A phenylalanine on a surface loop was the landmark of this site on enoyl-CoA hydratase, with a proline-rich stretch and a loop bearing lysine and arginine nearby.

Target sequence: MRIFNNVRELKAAVGEHLGYTEWRRITQERVNLFADATDDHQWIHVDVDKAKEGPFGGTIAHGYLSLSLLPSFMTELVRVDGLAMGINYGLNKVRFPAPVPVGALIRAGAELVDVKGTPSGYLSNMRLTIEAEGQKRPVCIAETLSLYVPVPDESS

Starting 78-residue minibinder: GEEERLRLRAAEMNKYFNDIDDLFDEADKDGSKEISRSEARSIVKKVGKKHGVKPKNYNLLLMYYLAFPREDLTITDQ

This is the structural model for those sequences.
């Protein structure tokens, strides 16, 4: 985990790779829970027997499940101190270059692309790349935007 | 048990996906990053046969790669 004492230290690290998370296994149980939460029960995700005979050779996770893990991956990768709050502001470009087999190990790496001042605080852009162990292409590439609002400066 | 079987299946699926990507890279002989539909169909058939995928699924797999192409490649109408 990279720890930045304030947003100025974060901004000085623009262009750096922030490291990798630990590996996490994507279980069928988790995929089934996600299917229930999102009302997306397509057979390619939830029907193990049918998916074995399907085009992918087994069940695959929803692409959005991988995306939904970004906040949890971010918690492992980076902490920014000196904040009144950090807000999940949104995303720029997101892509799903390859499927995630159910049962695969995945992890995320992050690159700090940019940090810009705004009227509300500092908007950070981090590009997360999620990979599956043993698969050459990444399974998700996403630019996640965090709005960091620093604590007020008492010197003013 | 069941969790280990899923783990092993995921490993087989990852190899399958890698083989597809390798064949797409090999088919781009001139570095143009363009692959014809005919070439894509041939790749899907070749890798599907290697990995024991039933022929009925070759069209579904092809449609997947046509709908969600690699961003570094263009699939043409040939």
């Amino acid at each position: 985990m990279r720890i930045f004492n304030n947003v100025r230290e974060l901004k000085a690290a623009v262009g750096e790779h922030l490291g990798y998370t630990e590996w996490r296994r994507i279980t069928q149980e988790r995929v089934n829970l996600f299917a229930d939460a999102t009302d997306d029960h397509q057979w390619i995700h939830v029907d193990v027997d049918k998916a074995k005979e399907g085009p992918f050779g087994g069940t695959i996770a929803h692409g959005y499940l991988s995306l939904s893990l970004l906040p949890s991956f971010m918690t492992e990768l980076v902490r920014v101190d000196g904040l009144a709050m950090g807000i999940n502001y949104g995303l720029n470009k997101v892509r799903f270059p390859a499927p995630v087999p159910v049962g695969a190990l995945i992890r995320a790496g992050a690159e700090l692309v940019d940090v810009k001042g705004t009227p509300s605080g500092y908007l950070s852009n981090m590009r997360l790349t999620i990979e599956a162990e043993g698969q050459k292409r990444p399974v998700c590439i996403a630019e996640t935007l965090s709005l960091y609002v620093p604590v007020p400066d008492e010197s003013s | 048990g069941e969790e280990e079987r899923l783990r092993l299946r995921a490993a087989e699926m990852n190899k399958y996906f890698n083989d597809i990507d390798d064949l797409f890279d090999e088919a781009d002989k001139d570095g143009s990053k363009e692959i014809s539909r005919s070439e894509a169909r041939s790749i899907v058939k070749k890798v599907g046969k290697k990995h024991g995928v039933k022929p009925k699924n070759y069209n579904l797999l092809l449609m997947y790669y046509l709908a969600f192409p690699r961003e570094d490649l263009t699939i043409t109408d040939q």

The binder met that residue, the target's Phe56, with helices 1 and 3. All structures and binding outcomes here were computed predictions, not measurements. Each mutant was built on and compared with the template, the best design up to that point. Substitutions always refer to the binder.

## Mutant 1: R7A

In simulations of the complex, R7A was predicted to bind less favorably than the template. Arg7, in helix 1, had packed against the target's Arg25 despite their like charges, whereas alanine only grazed Arg25 and Gly103. The binder's Met13 and Tyr16 also lost contacts, and these losses may have outweighed any relief from repulsion.

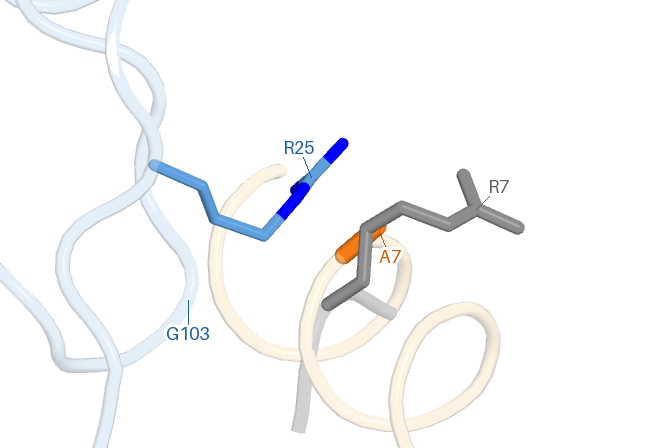
R7A near the target's Arg25 and Gly103, with the old side chain gray, the new one orange and target residues blue. These views use one predicted model apiece and draw its polar contacts as dashes; the text goes by what most predictions agree on, which may be fewer bonds.

## Mutant 2: N14K

With N14K, predicted affinity fell sharply. Asn14, in helix 1, had hydrogen-bonded to the target's Gln135 and the backbone of Glu133. The mutant had no reliable docking arrangement, so the cause was uncertain, but a long, charged lysine would struggle to replace a compact amide.

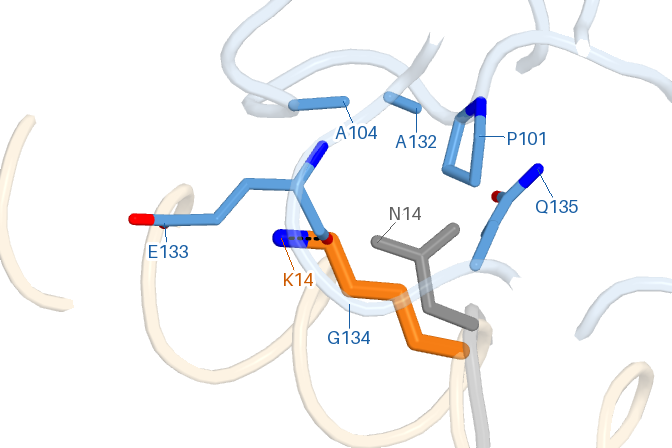
N14K beside the target's Pro101, Glu133, Gly134 and Gln135.

## Mutant 3: A10L

For modelled binding, A10L was highly detrimental. Ala10, in helix 1, had rested against the target's Gly103 and Ala104. The mutant could not be placed with confidence; leucine was probably too bulky for so close an approach.

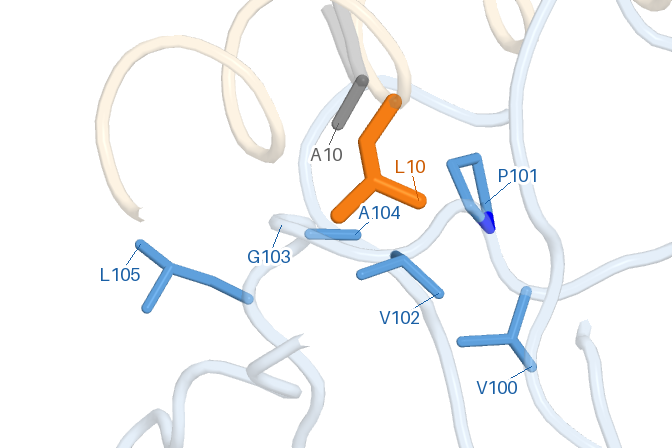
A10L laid onto the earlier design's pose, by the target's Gly103 and Ala104.

## Mutant 4: R9Q

The R9Q mutant was predicted to bind more favorably and became the template. Arg9, in helix 1, had pressed against the target's Lys52, while neutral glutamine only brushed that lysine and its surroundings. Removing the repulsion likely accounted for the gain.

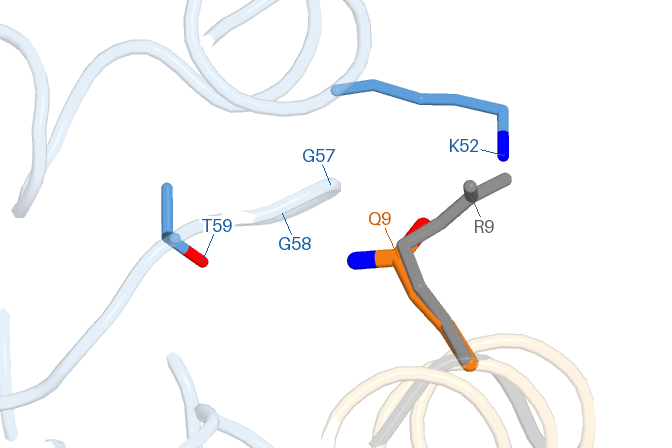
R9Q near the target's Lys52, Gly57, Gly58 and Thr59.

## Mutant 5: N57T

N57T lowered predicted affinity. In helix 3, threonine preserved Asn57's packing on the target's Gly54 and Pro55 but lost its hydrogen bond to the Glu53 backbone. The shorter side chain probably could not reach.

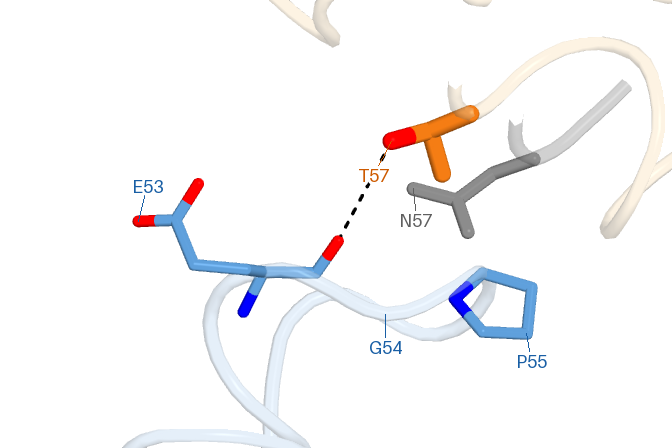
N57T beside the target's Glu53, Gly54 and Pro55.

## Mutant 6: R7H, F17Y, K54R

Together, R7H, F17Y and K54R were very harmful to computed binding. His7 hydrogen-bonded to the target's Arg25. In helix 1, Tyr17 traded Phe17's packing on Phe56 for a hydrogen bond to its backbone, and Met13 also lost Phe56. Arg54, in a binder loop, lacked Lys54's salt bridge to Glu53. Either the packing or the salt bridge could have mattered, and no single substitution could be blamed.

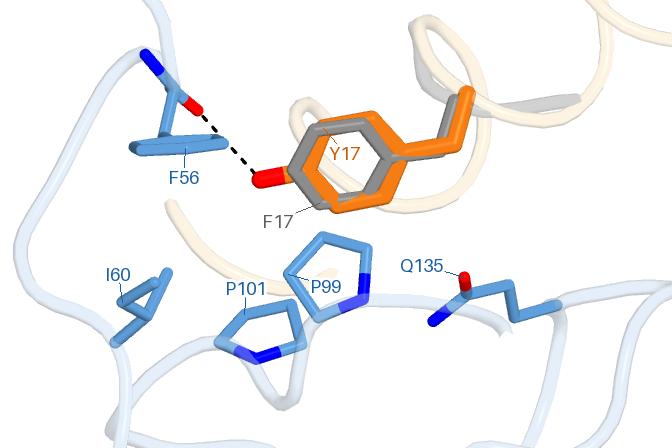
F17Y among the target's Phe56, Pro99, Pro101 and Gln135.

## Mutant 7: R7A, F68W, P69F

The mutant combining R7A, F68W and P69F was predicted to bind far more favorably and became the template. Positions 68 and 69, in helix 3, had made no lasting target contact. Now Trp68 touched the target's Ile44, while Phe69 packed against Phe56, Pro97, Ala98 and Pro99 and hydrogen-bonded through its backbone to Arg137. Ala7 again gave up the packing on Arg25. Since R7A alone had been unfavorable, the new aromatic contacts were the likelier source of the gain.

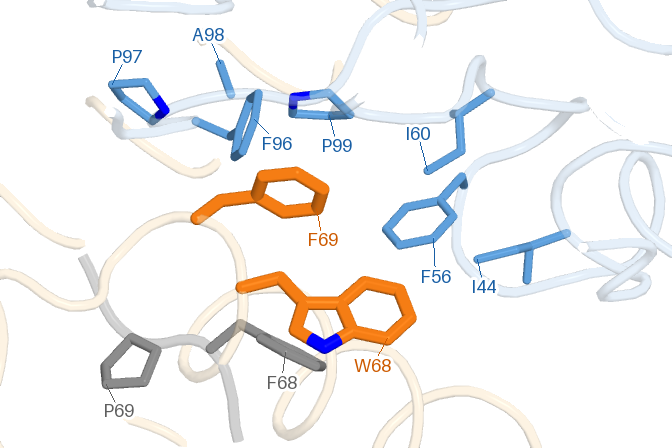
P69F and F68W near the target's Ile44, Phe56 and Pro97 to Pro99, with the old binder laid onto the new pose.

## Mutant 8: F69Y

F69Y left predicted affinity about level, and the template kept Phe69. Tyrosine packed on the same target residues, although the backbone hydrogen bond to Arg137 disappeared. The shared ring thus seemed more important than that bond.

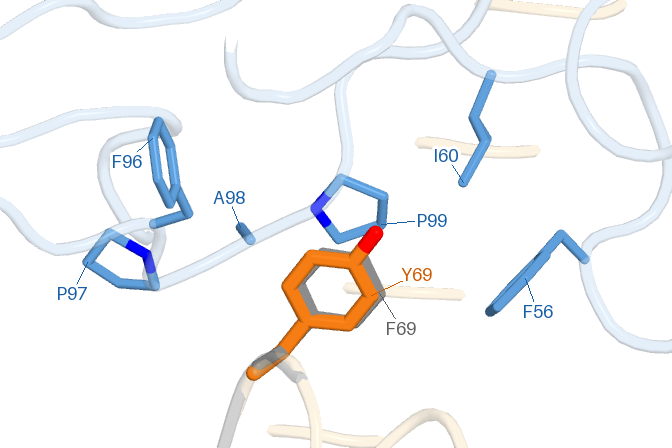
F69Y against the target's Phe56, Pro97, Ala98 and Pro99.

## Mutant 9: A10I

As far as modelled binding went, A10I was strongly detrimental. Isoleucine still touched the target's Gly103 and Ala104, but the binder's Met13 lost Phe56, and Asn14 lost its Pro101 packing and Gln135 hydrogen bond. Extra bulk apparently pushed helix 1 out of position, consistent with the leucine result.

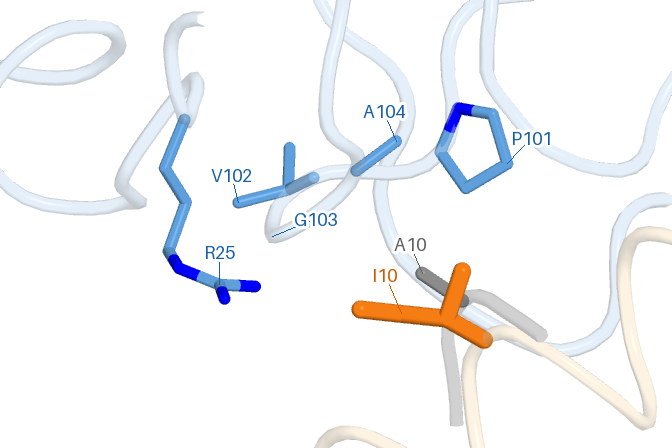
A10I by the target's Pro101, Gly103 and Ala104.

## Mutant 10: W68F

In complex with the target, W68F was predicted to bind more favorably, and it was carried forward. The restored phenylalanine packed on the target's Phe96, where tryptophan had touched Ile44. The binder's Gln9 also gained a hydrogen bond to Lys52, and Leu61 packed on Phe56. The smaller ring may have let the binder settle better. With Trp68 dispensable, P69F became the best explanation for mutant 7.

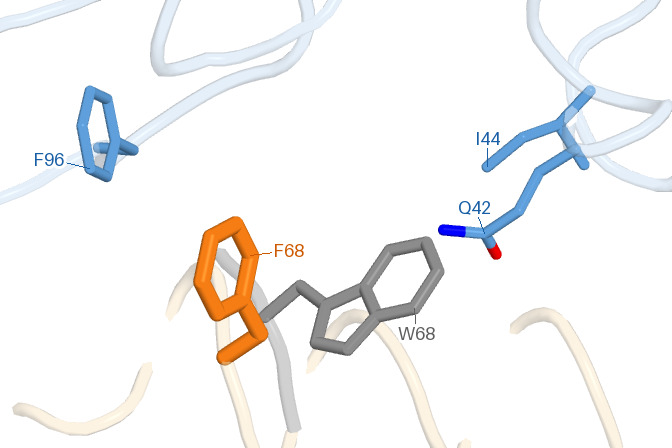
W68F near the target's Gln42, Ile44 and Phe96.

## Mutant 11: N18Y

Predicted affinity dropped steeply with N18Y. Asn18, in helix 1, had hydrogen-bonded to the backbones of the target's Gly134 and Lys136. Tyrosine kept only the Gly134 bond, and the binder's Asn14 lost packing. New contacts with the target's Arg25 evidently did not compensate.

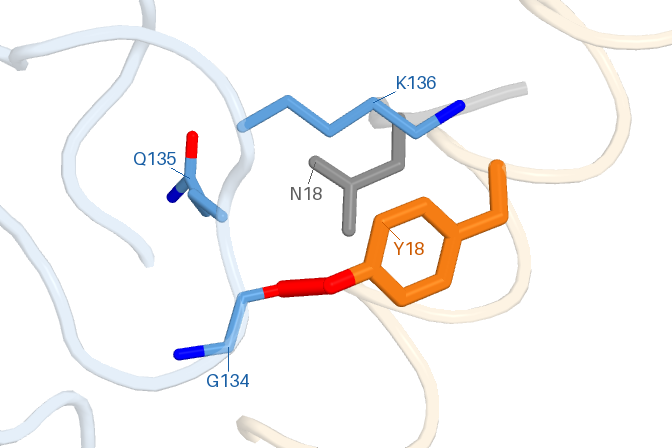
N18Y beside the target's Gly134, Gln135 and Lys136.

## Mutant 12: D21Y, K54N, F69L

The combination of D21Y, K54N and F69L was very damaging to computed binding. Tyr21, in helix 1, gained a hydrogen bond to the target's Gln135 but lacked Asp21's salt bridge to Arg137. Asn54 lost the bridge to Glu53, and Leu69 lost the packing on Phe56 and the prolines. Each loss was a plausible contributor.

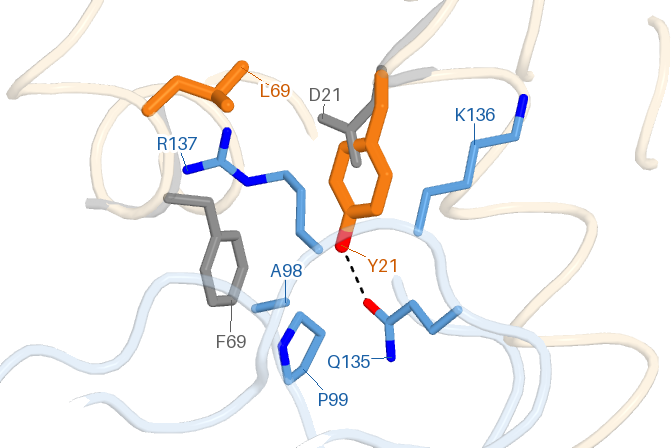
F69L and D21Y near the target's Pro99, Gln135 and Arg137, with the old binder laid onto the new pose.

## Mutant 13: R70Q

R70Q was predicted to bind far less favorably than the template. Arg70, in the loop after helix 3, had packed against the target's Arg137; glutamine made no persistent contact, and the binder's Leu60 and Leu61 lost packing too. Arginines can stack despite their charge, especially with acidic residues nearby, so this pairing may have steadied the interface.

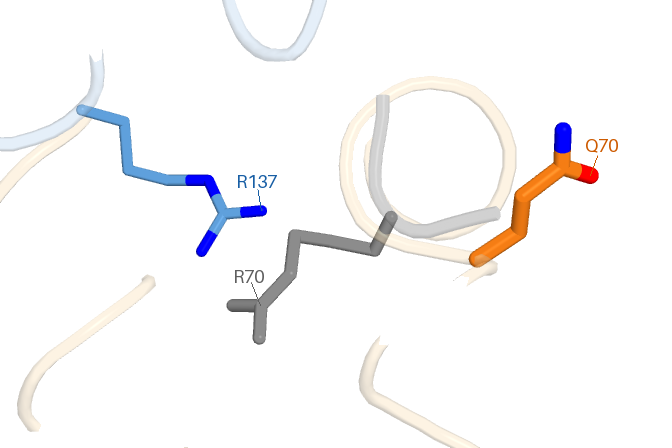
R70Q near the target's Arg137.

## Mutant 14: D22Y, N57H, Y64V

With D22Y, N57H and Y64V, predicted affinity decreased greatly. Tyr22, in helix 1, lost Asp22's salt bridge to the target's Lys136. In helix 3, Val64 kept Tyr64's contact with Phe56 but not with Ile44, while His57 retained asparagine's contacts. This pointed toward positions 22 and 64 without isolating either.

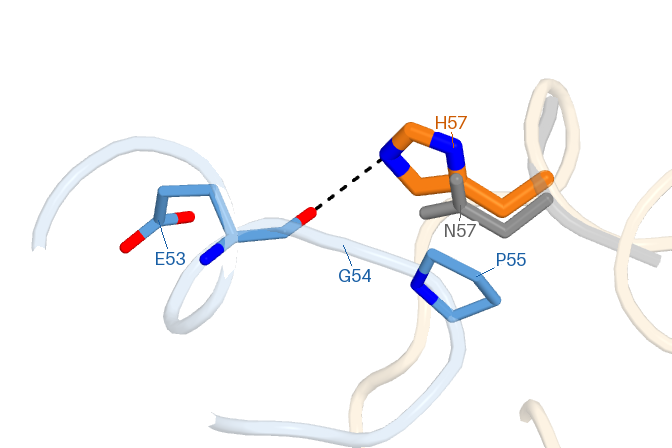
N57H beside the target's Glu53, Gly54 and Pro55.

## Mutant 15: N18F

For modelled binding, N18F was severely detrimental. Phenylalanine still packed on the target's Gln135 and Lys136, but its ring could form neither of asparagine's hydrogen bonds. Packing alone appeared insufficient here.

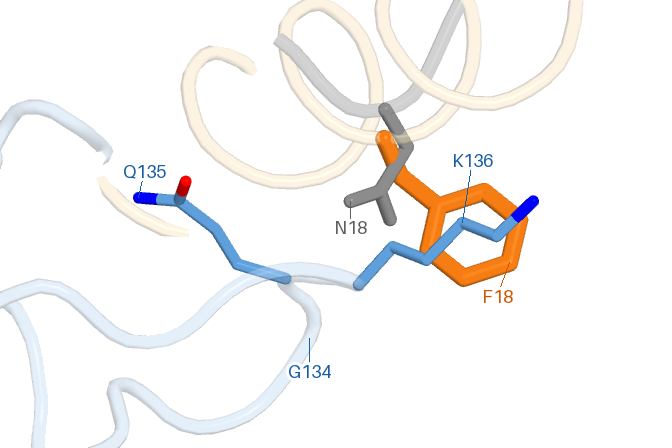
N18F beside the target's Gly134, Gln135 and Lys136.

## Mutant 16: F69H

The F69H mutant was predicted to bind much less favorably. Histidine kept the contacts with the target's Pro97, Ala98, Pro99 and Arg137 and added a hydrogen bond to the Phe96 backbone, but lost Phe56. Given that tyrosine was tolerated, this patch seemed to need a larger, more hydrophobic ring.

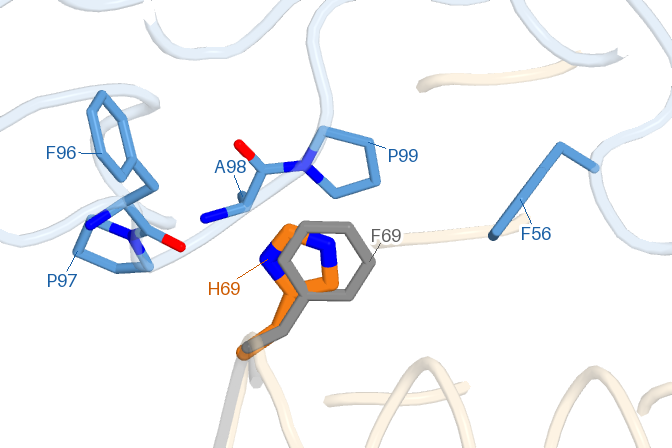
F69H among the target's Phe56 and Phe96 to Pro99.

## Mutant 17: N18G

N18G reduced predicted affinity substantially. Glycine made no stable target contact, and the binder's Asp21 lost its salt bridge to Arg137. Glycine can also loosen a helix, but all three replacements of Asn18 lost the hydrogen bond to the target's Lys136 backbone, suggesting a common cause.

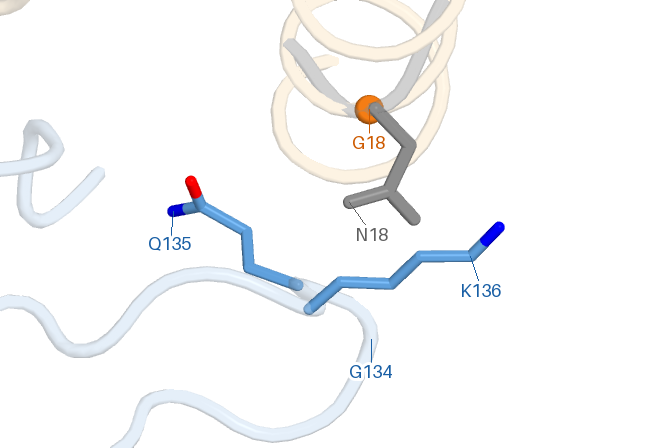
N18G beside the target's Gly134, Gln135 and Lys136.

## The final design

Mutant 10 was the best overall, differing from the start by R7A, R9Q and P69F. It had a confidently modelled interface and was predicted to bind far better than the starting design.

Final sequence: GEEERLALQAAEMNKYFNDIDDLFDEADKDGSKEISRSEARSIVKKVGKKHGVKPKNYNLLLMYYLAFFREDLTITDQ

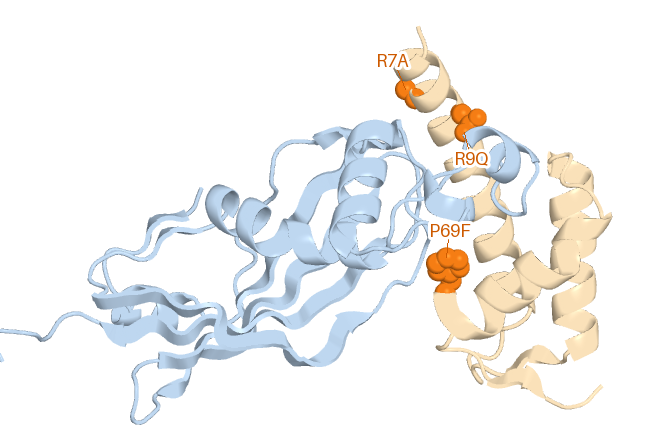
The final complex, with the target pale blue, the binder pale orange and side chains that differ from the start as orange spheres.

The predictions favored hydrophobic packing around the target's Phe56 and prolines, supplied by the binder's Met13, Phe17, Leu61, Tyr64 and position 69. That position suited phenylalanine or tyrosine but not histidine, and position 68 preferred phenylalanine to tryptophan. Position 10 called for a small side chain, and positions 14, 18 and 57 for hydrogen bonds to the target's backbone, which asparagine provided.

Among charges, the predictions favored neutral glutamine at position 9, opposite the target's Lys52, yet retained Arg70 against Arg137. The binder's Asp21, Asp22 and Lys54 also seemed worth keeping, although they were changed only in combinations. The changes to avoid were added bulk at position 10, loss of the asparagines' hydrogen bonds, and polar contacts gained at the expense of packing on Phe56.